# Sequence determinants of a minibinder interface with a DUF3617 family protein

The target was a DUF3617 family protein from Alphaproteobacteria.

Target sequence: MAAKPHDFNTLRELRPAGRSRLSGIGTAAFSGMMLIAAQAIAAPEGNALGNLPGRWSGWGAIVHDSGKSEQVKCIVTYFVREAGVRIEQNLRCASASYRIDSSAQLTVAGSLVTGRWEERTNSTSGQVSGRVTGTGFNLSIQGDGFTAVMAVSTTACKQSINIAPEGFDIRRIAIGLDKC

Starting binder sequence: MSSDSLLSSREGARRGPRLNAFLLLVGTPKNGRFRRAVLRALREHVREFSDAQLRALYRIARRQAERSADDPESEAEARRLAEAVRAELERRA

Structure prediction before any mutation:
């Protein structure tokens, strides 16, 4: 208890270093400039990626080229680390006949995304590459014997995931998610 | 033949072979009857796949056989698919 005021006063003593500036160097101007500079220090921009962490749930459809569709129920969980540089996506989806349990480990460098994915129930894996967008990601998914494009778009508490495998009888896999 | 087997077979046949292959590449059938129907449908259509897809299907068929050791019918279907894929790749070489 007695140490509190002393520690607090120690921090205030560091402030007097600014008194050497009171020799007419426009202390008020420095304060204004520092406030402006502090506003310019970006936390990770509050873009769609800022609301990405957590558990998202919802429904989707595997839309066939025939026009038929198959319903899926999905839970997608994101862990975001290193101020957005590393992103883990865990995706669990099920239909009446199939189950998918995948994980992707993504690294973000500027606008570039790289990483790996694995599907745990089938022990398959591959590569991810792509770019960050204003609302999420545009990704290329490389697997053993297939490729796909994946678009993730997040707005507030809503997320859409659209997957288009290349060279298969699938028009798209469309998943709608909610976090709130 | 059980009704579940018949339903699984018809469901596999109604999905085109490429859709069945994709779902087996990135997912897992929930039951053995449906898995067997998908494996059989893929075997009947091996000529419709690229070499890269066949190599992936071969590896998956082997894994399905290993995972089906307690279900001889599923193991047999998975091994038949692997054999058909290998034979088709050999014909293309």
């Amino acid at each position: 208890m007695a140490a509190k005021p002393h520690d607090f006063n120690t921090l205030r003593e560091l402030r007097p270093a600014g008194r050497s500036r009171l020799s007419g160097i426009g202390t008020a101007a420095f304060s204004g400039m520092m406030l402006i500079a502090a506003q310019a220090i970006a936390a990770p921009e509050g873009n769609a990626l800022g609301n990405l962490p957590g558990r998202w749930s919802g429904w989707g459809a595997i839309v066939h080229d025939s026009g038929k569709s198959e319903q899926v129920k999905c839970i997608v969980t994101y862990f975001v680390r290193e101020a957005g540089v590393r992103i883990e996506q865990n995706l669990r989806c099920a239909s009446a006949s199939y189950r998918i349990d995948s994980s992707a480990q993504l690294t973000v460098a500027g606008s570039l995304v790289t990483g790996r994915w694995e599907e745990r129930t089938n022990s398959t894996s591959g590569q991810v590459s792509g770019r960050v967008t204003g609302t999420g990601f545009n990704l290329s998914i490389q697997g053993d014997g297939f490729t796909a494009v994946m678009a993730v778009s997040t707005t507030a508490c809503k997320q859409s995931i659209n997957i288009a495998p290349e060279g298969f009888d699938i028009r798209r896999i469309a998943i709608g998610l909610d976090k709130c | 033949m059980s009704s579940d087997s018949l339903l699984s077979s018809r469901e596999g046949a109604r999905r085109g072979p490429r859709l069945n292959a994709f779902l087996l590449l990135v997912g897992t059938p929930k039951n053995g009857r449906f898995r067997r129907a998908v494996l059989r449908a893929l075997r009947e259509h091996v000529r419709e796949f690229s070499d890269a897809q066949l190599r992936a299907l071969y590896r998956i068929a082997r894994r399905q056989a290993e995972r089906s050791a307690d279900d001889p019918e599923s193991e047999a279907e998975a091994r038949r698919l692997a054999e058909a894929v290998r034979a088709e790749l050999e014909r293309r070489a």

The effect of each sequence change was inferred from the score that a structure prediction model gave the interface; the structures were likewise computed, and nothing was measured.

## G27Y

The first candidate replaced Gly27, in the loop after the binder's third helix, with tyrosine. Model output for G27Y: strongly impaired binding to the target. In the baseline, the backbone of Gly27 hydrogen-bonded to the target's Asn122. With tyrosine, the model no longer placed this residue with confidence, so the fate of that bond is unknown. A likely reason is that the loop had little room for a large side chain.

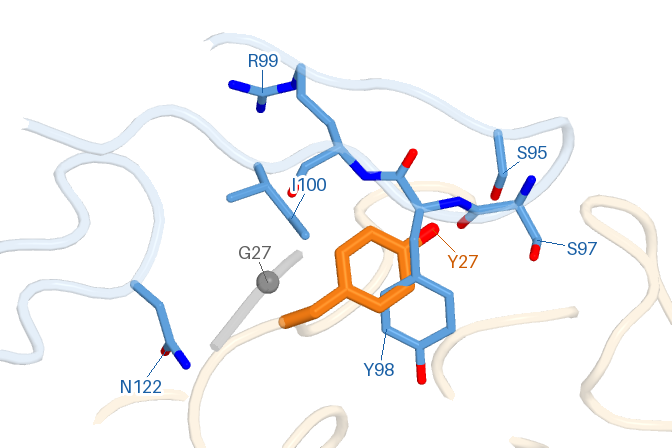
Close-up of G27Y laid onto the earlier design's pose, with the old side chain in gray, the new one in orange and the target's Ser95, Ser97, Tyr98, Arg99, Ile100 and Asn122 in blue. In every panel, a dashed line is a polar contact in that particular model; some don't hold up in repeat predictions, and the text doesn't count them.

## L23Y/L25D/T28E

This candidate combined two replacements in helix 3, L23Y and L25D, with T28E in the following loop. Entry — L23Y/L25D/T28E, binder against the target: a predicted large regression from the baseline. Leu23 had packed against the target's Tyr98. Leu25 had packed against Phe168, while its backbone hydrogen-bonded to Asn122 and Thr124. Thr28 had paired backbone to backbone with Arg99 and hydrogen-bonded to Thr121. None of the three new residues was placed confidently. Aspartate's charge was probably a poor substitute for leucine beside Phe168, but the three effects cannot be separated.

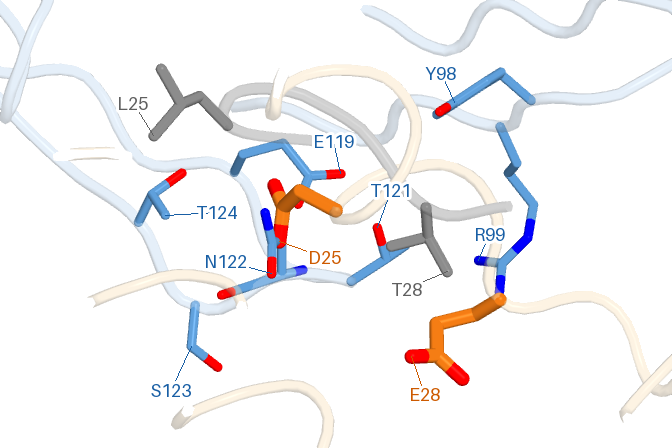
Close-up of L25D and T28E laid onto the earlier design's pose, with the target's Tyr98, Arg99, Glu119, Thr121, Asn122, Ser123 and Thr124.

## F34I

Here Phe34, in the binder's fourth helix, became isoleucine. For binding to the target, F34I was predicted to be beneficial, and it was carried into the baseline. The phenylalanine had packed on the target's Ser97 and Tyr98; the isoleucine kept only the contact with Ser97. The gain therefore came despite a lost contact, and the listed interactions do not explain it. They do suggest that an aromatic ring was not required at this position.

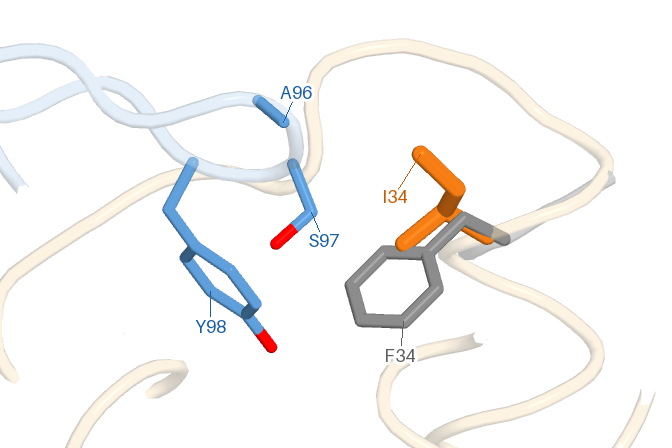
Close-up of F34I, with the target's Ala96, Ser97 and Tyr98.

## R59D

The next replacement, R59D, lay in helix 5 and exchanged a positive side chain for a negative one. Model output for R59D: impaired binding to the target. Arg59 had formed a salt bridge with the target's Asp144, whereas the new aspartate sat close to that same residue. Repulsion between like charges is the probable cause. Elsewhere, the binder's Lys30 gained packing on Ala96, and Thr28 lost a hydrogen bond to the backbone of Thr121. The baseline kept Arg59.

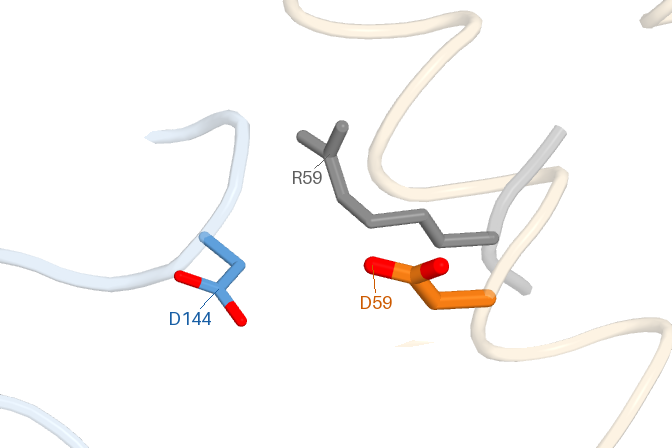
Close-up of R59D, with the target's Asp144.

## L25F

Leu25, in helix 3, was then replaced on its own by phenylalanine. Entry — L25F, binder against the target: a predicted regression from the baseline. The leucine packed on the target's Phe146 and Phe168, and its backbone hydrogen-bonded to Thr124. Phenylalanine retained all of this and added packing on Gly145 and a backbone hydrogen bond to Asn122. The contacts thus give no explanation for the loss; the extra bulk may have carried a cost they do not show.

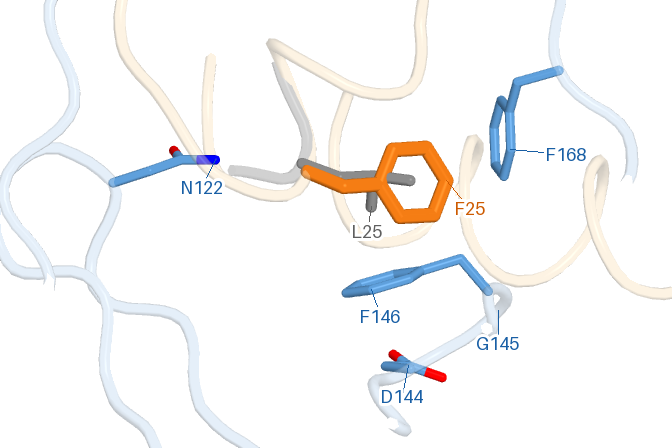
Close-up of L25F, with the target's Asn122, Asp144, Gly145, Phe146 and Phe168.

## T28D

This candidate changed Thr28, in the loop after helix 3, to aspartate. For binding to the target, T28D was predicted to be beneficial, and Asp28 entered the baseline. The backbone pairing with the target's Arg99 survived. The threonine's hydrogen bonds to Thr121 disappeared, leaving packing against that residue. Elsewhere, the binder's Ala21 came to pack on Phe168 and Gln64 hydrogen-bonded to Asn122. Whether these distant gains outweighed the local loss cannot be settled from the contacts.

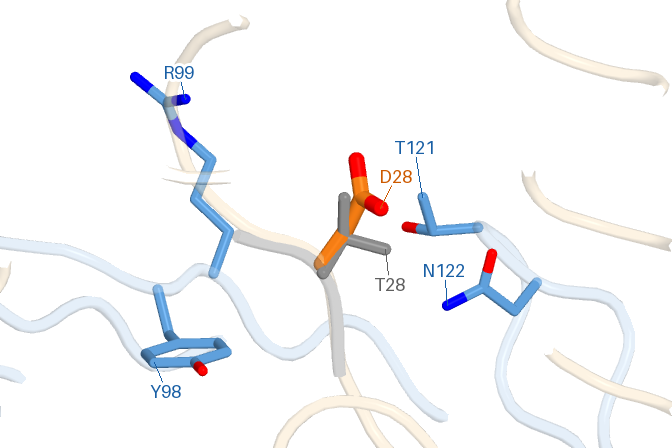
Close-up of T28D, with the target's Tyr98, Arg99, Thr121 and Asn122.

## R18Y/G27P/D28S

Three replacements were combined: R18Y in helix 3, and G27P and D28S in the adjoining loop. Model output for R18Y/G27P/D28S: strongly impaired binding to the target. Arg18 had formed a salt bridge with the target's Asp169 and packed on Phe168. Gly27 had supplied its backbone hydrogen bond to Asn122, and Asp28 had paired with Arg99 and packed on Thr121. No new residue was placed confidently. Tyrosine lacks the positive charge needed for the salt bridge, which may have contributed, but the blame cannot be divided. All three replacements were dropped.

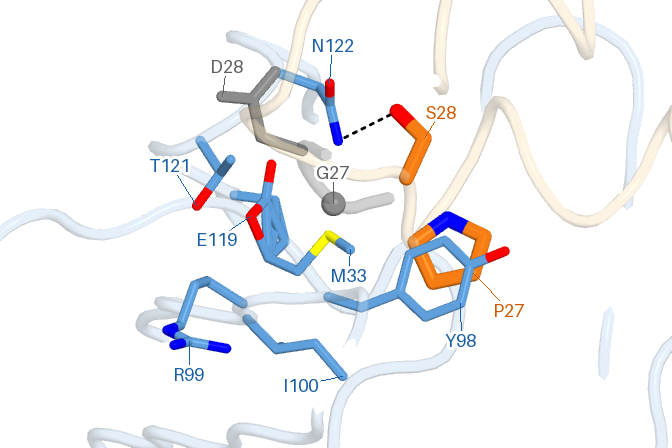
Close-up of D28S and G27P, with the target's Met33, Tyr98, Arg99, Ile100, Glu119, Thr121 and Asn122.

## K30L/Q53W/R67S

This candidate joined K30L, in the loop, to Q53W and R67S, both in helix 5. Entry — K30L/Q53W/R67S, binder against the target: a predicted large regression from the baseline. Leu30 kept the backbone pairing with the target's Ser97 but lost the lysine's hydrogen bond to the backbone of Ser95. Trp53 moved from Gly167 and Phe168 to Gly145 and Phe146. Ser67 lost the arginine's contacts with Thr121 and Asn122. Arg18 also lost its salt bridge with Asp169, and Ala21 and Leu25 their packing on Phe168. Losing two positive, hydrogen-bonding side chains probably hurt, though no single replacement can be held responsible.

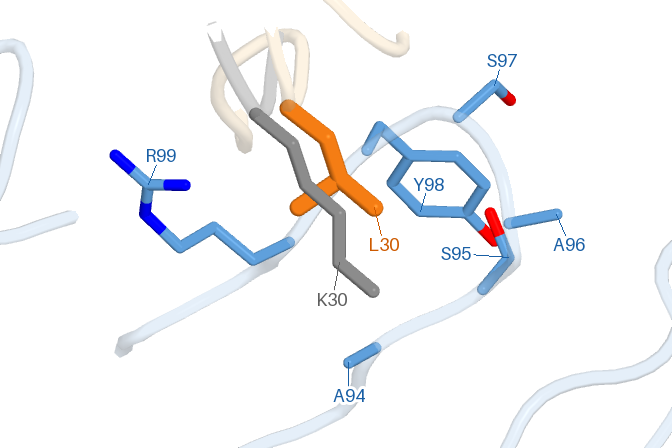
Close-up of K30L, with the target's Ala94, Ser95, Ala96, Ser97, Tyr98 and Arg99.

## V26I/D28E/R63A

V26I in helix 3, D28E in the loop and R63A in helix 5 were tested together. For binding to the target, V26I/D28E/R63A was predicted to be harmful. Ile26 kept the valine's packing on the target's Phe146 and added Ile100, while Glu28 reproduced the aspartate's contacts. Ala63, by contrast, lost Arg63's packing on Asn122 and hydrogen bond to Ser123. Ala21 also lost Phe168, and Arg67 lost its hydrogen bond to Asn122. Alanine's inability to replace arginine's polar contacts is a plausible reason, but not an isolated one.

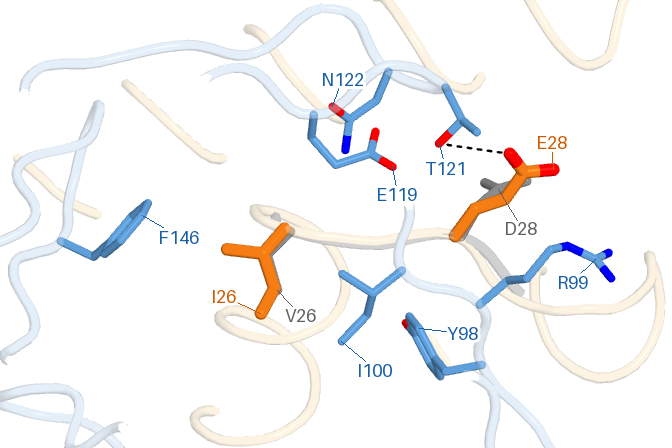
Close-up of D28E and V26I, with the target's Tyr98, Arg99, Ile100, Glu119, Thr121, Asn122 and Phe146.

## K30G

Lys30, in the loop, was next replaced alone, by glycine. Model output for K30G: strongly impaired binding to the target. Lys30 had hydrogen-bonded to the backbone of the target's Ser95, paired through its own backbone with Ser97, and packed along Ala96 to Arg99. Gly30 was not placed confidently. Having no side chain, glycine could not supply the bond to Ser95 or the lysine's packing, which probably explains much of the loss.

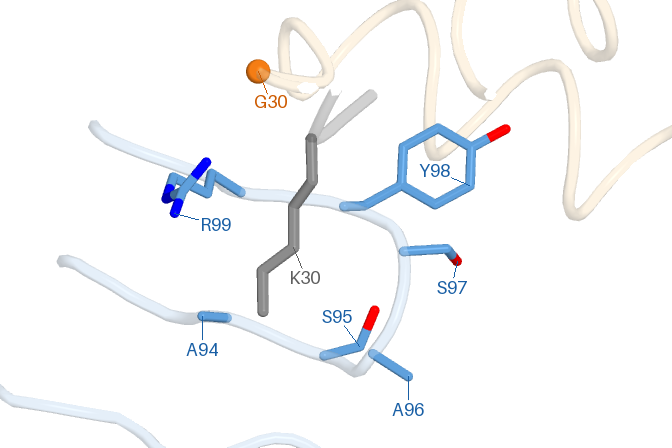
Close-up of K30G laid onto the earlier design's pose, with the target's Ala94, Ser95, Ala96, Ser97, Tyr98 and Arg99.

## G16N/N20Q/A21L

This candidate carried G16N, in the loop before helix 3, with N20Q and A21L in the helix itself. Entry — G16N/N20Q/A21L, binder against the target: a predicted improvement on the baseline, which took up all three. Asn16 hydrogen-bonded to the target's His64, where glycine had made no steady contact. Gln20 hydrogen-bonded to Tyr98, which Asn20 had only grazed. Leu21 still packed on Phe168. The binder's Leu6 and Leu7 also gained contacts, with His64, Lys68 and Glu70, while Arg67 lost its bond to Asn122. The added polar contacts may have helped, but the three contributions were not separated.

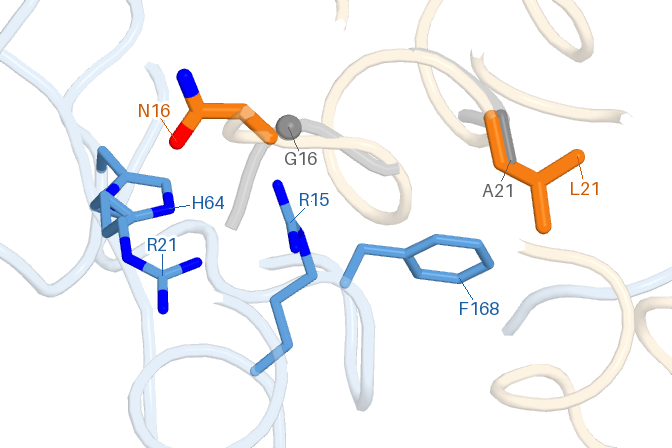
Close-up of A21L and G16N, with the old binder laid onto the new pose and the target's Arg15, Arg21, His64 and Phe168.

## S5D/R15I/V26I

Here S5D in helix 1, R15I in a loop and V26I in helix 3 were combined. For binding to the target, S5D/R15I/V26I was predicted to be beneficial, and all three joined the baseline. Ile26 kept Phe146 and added packing on the target's Trp117. Asp5 and Ile15 made no steady contacts, but Arg15 had sat near Lys68, so its removal may have relieved a like-charge clash. Asn16 gained a hydrogen bond to Asp169, and Arg63 one to the backbone of Thr121; the contacts of Leu6 and Leu7 were lost. No one replacement can claim the gain.

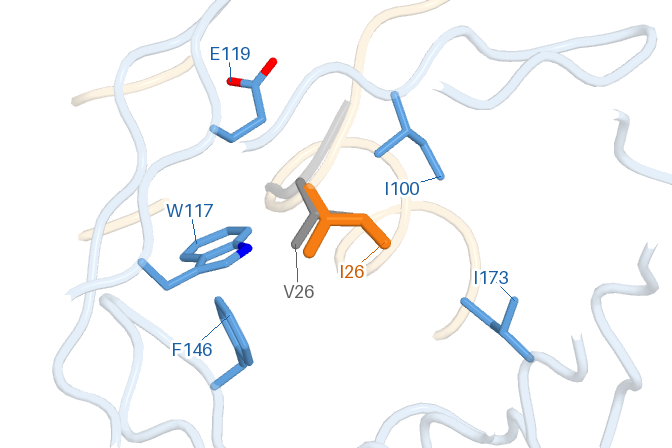
Close-up of V26I, with the target's Ile100, Trp117, Glu119, Phe146 and Ile173.

## Q20P/L21A/R62L

Q20P and L21A, in helix 3, were paired with R62L in helix 5. Model output for Q20P/L21A/R62L: strongly impaired binding to the target. Pro20 lost the glutamine's hydrogen bond to the target's Tyr98, and Ala21 made only marginal contact with Phe168. Position 62 touched nothing steadily before or after. Arg18 lost its salt bridge with Asp169, Leu19 its backbone pairing with Phe168, and Ile26 its packing on Trp117. Gains by Arg18 at Gly167 and Lys30 at Tyr98 did not compensate. Proline commonly disrupts helices, a plausible but unisolated cause.

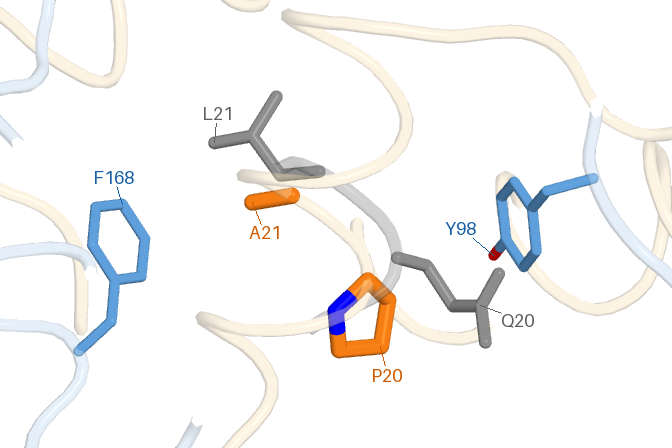
Close-up of L21A and Q20P, with the target's Tyr98 and Phe168.

## D28E/V46I/R63A

This candidate combined D28E in the loop, V46I in helix 4 and R63A in helix 5. Entry — D28E/V46I/R63A, binder against the target: a predicted regression from the baseline. Glu28 again matched the aspartate's contacts, and position 46 made none. Ala63 lost the arginine's hydrogen bond to the backbone of the target's Thr121 and nearly all contact with Asn122. Arg67 regained a bond to Asn122, but Asn16 lost Asp169 and Lys30 lost its packing on Arg99. The missing arginine is again a likely contributor, although D28E accompanied it both times.

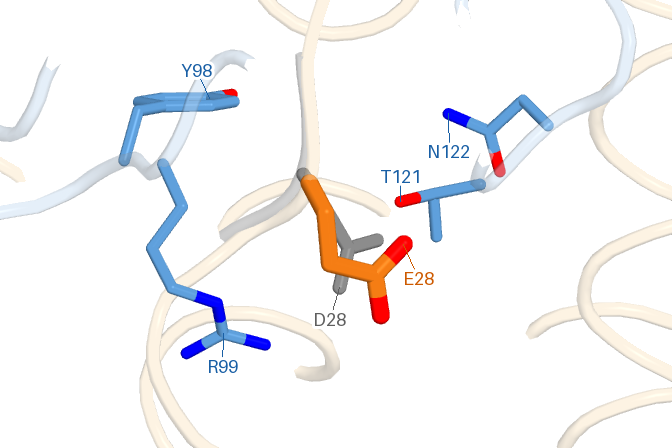
Close-up of D28E, with the target's Tyr98, Arg99, Thr121 and Asn122.

## S3I/L19I/P29M

S3I in helix 1, L19I in helix 3 and P29M in the loop were introduced together. For binding to the target, S3I/L19I/P29M was predicted to be harmful. Position 3 had no steady contact before or after. Ile19 kept the leucine's packing on the target's His64 and Ile170 and its backbone pairing with Phe168, and added Asp169. Met29 still packed on Tyr98, which Lys30 now also touched. Nothing in these contacts explains the loss.

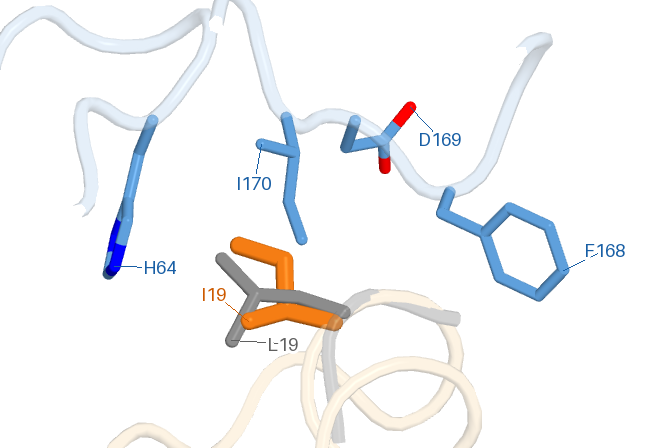
Close-up of L19I, with the target's His64, Phe168, Asp169 and Ile170.

## G27K

Gly27 was replaced once more, now by lysine. Model output for G27K: strongly impaired binding to the target. The glycine's backbone hydrogen bond to the target's Asn122 was again the contact at stake, and Lys27 was not placed confidently. Since tyrosine alone had fared similarly, the likely difficulty was a side chain of any substantial size, not its particular chemistry.

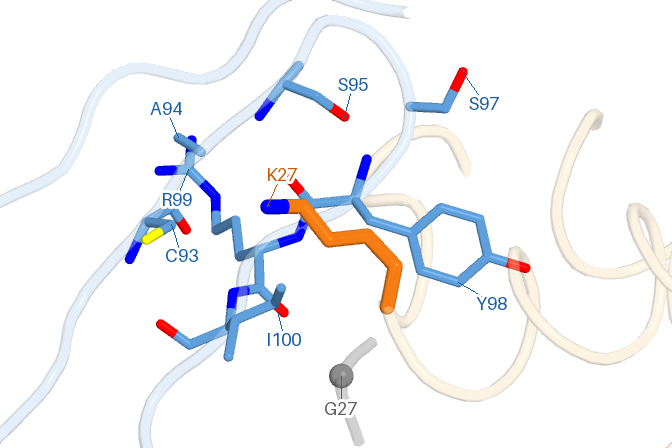
Close-up of G27K laid onto the earlier design's pose, with the target's Cys93, Ala94, Ser95, Ser97, Tyr98, Arg99 and Ile100.

## I26K

Ile26, in helix 3, was replaced by lysine. Entry — I26K, binder against the target: a predicted large regression from the baseline. The isoleucine had packed on the target's Trp117 and Phe146, and the lysine could not be placed with confidence. A charged side chain was probably ill suited to this aromatic, water-excluding surface.

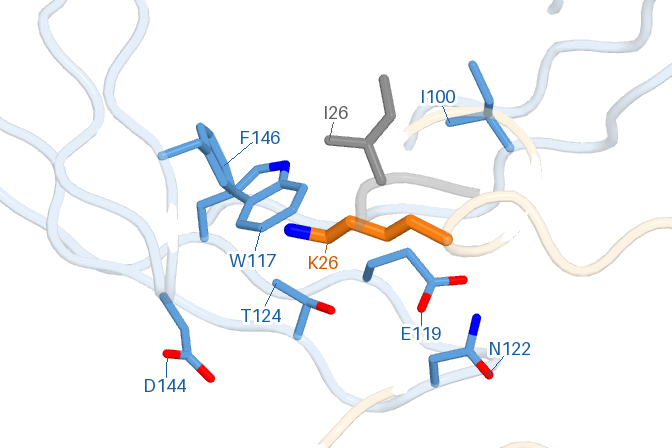
Close-up of I26K laid onto the earlier design's pose, with the target's Ile100, Trp117, Glu119, Asn122, Thr124, Asp144 and Phe146.

## The final design

The best design was therefore the baseline established by S5D/R15I/V26I, which also carried F34I, T28D and G16N/N20Q/A21L. It was predicted to bind far better than the starting design.

Final binder sequence: MSSDDLLSSREGARINPRLQLFLLLIGDPKNGRIRRAVLRALREHVREFSDAQLRALYRIARRQAERSADDPESEAEARRLAEAVRAELERRA

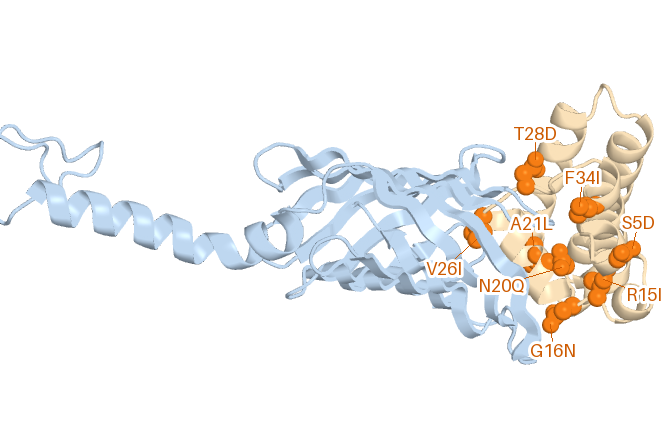
The whole final complex, with the target in pale blue, the binder in pale orange and the side chains that differ from the start as orange spheres.

## What this target wants from a binder

The predictions favored a binder whose third helix presented a nonpolar face to the target. Leu19, Leu21, Phe22, Leu23, Leu25 and Ile26 covered a surface that included His64, Tyr98, Trp117, Phe146, Phe168 and Ile170. Position 26 favored an aliphatic side chain and did not tolerate lysine; the preference for isoleucine over valine is less certain, since V26I appeared in one gain and one loss. At position 25, leucine was favored over phenylalanine.

The loop after that helix was the most sensitive segment. Position 27 favored glycine: tyrosine and lysine each failed alone, and proline failed in company. Position 28 favored aspartate over threonine, while glutamate appeared only in losing combinations. Position 30 favored lysine, whose side chain reached the backbone of Ser95; glycine failed alone, and leucine in combination.

In helix 5, Arg59 suited the target's acidic Asp144, and a negative charge there should be avoided. Arg63 also appeared worth keeping for its contacts around Thr121 and Asn122, although its loss was never tested alone. Arg18, opposite Asp169, carries the same caution. At position 34, isoleucine was favored over phenylalanine for reasons the contacts leave open. Above all, a preserved or enlarged set of contacts did not guarantee a better prediction, as L25F showed.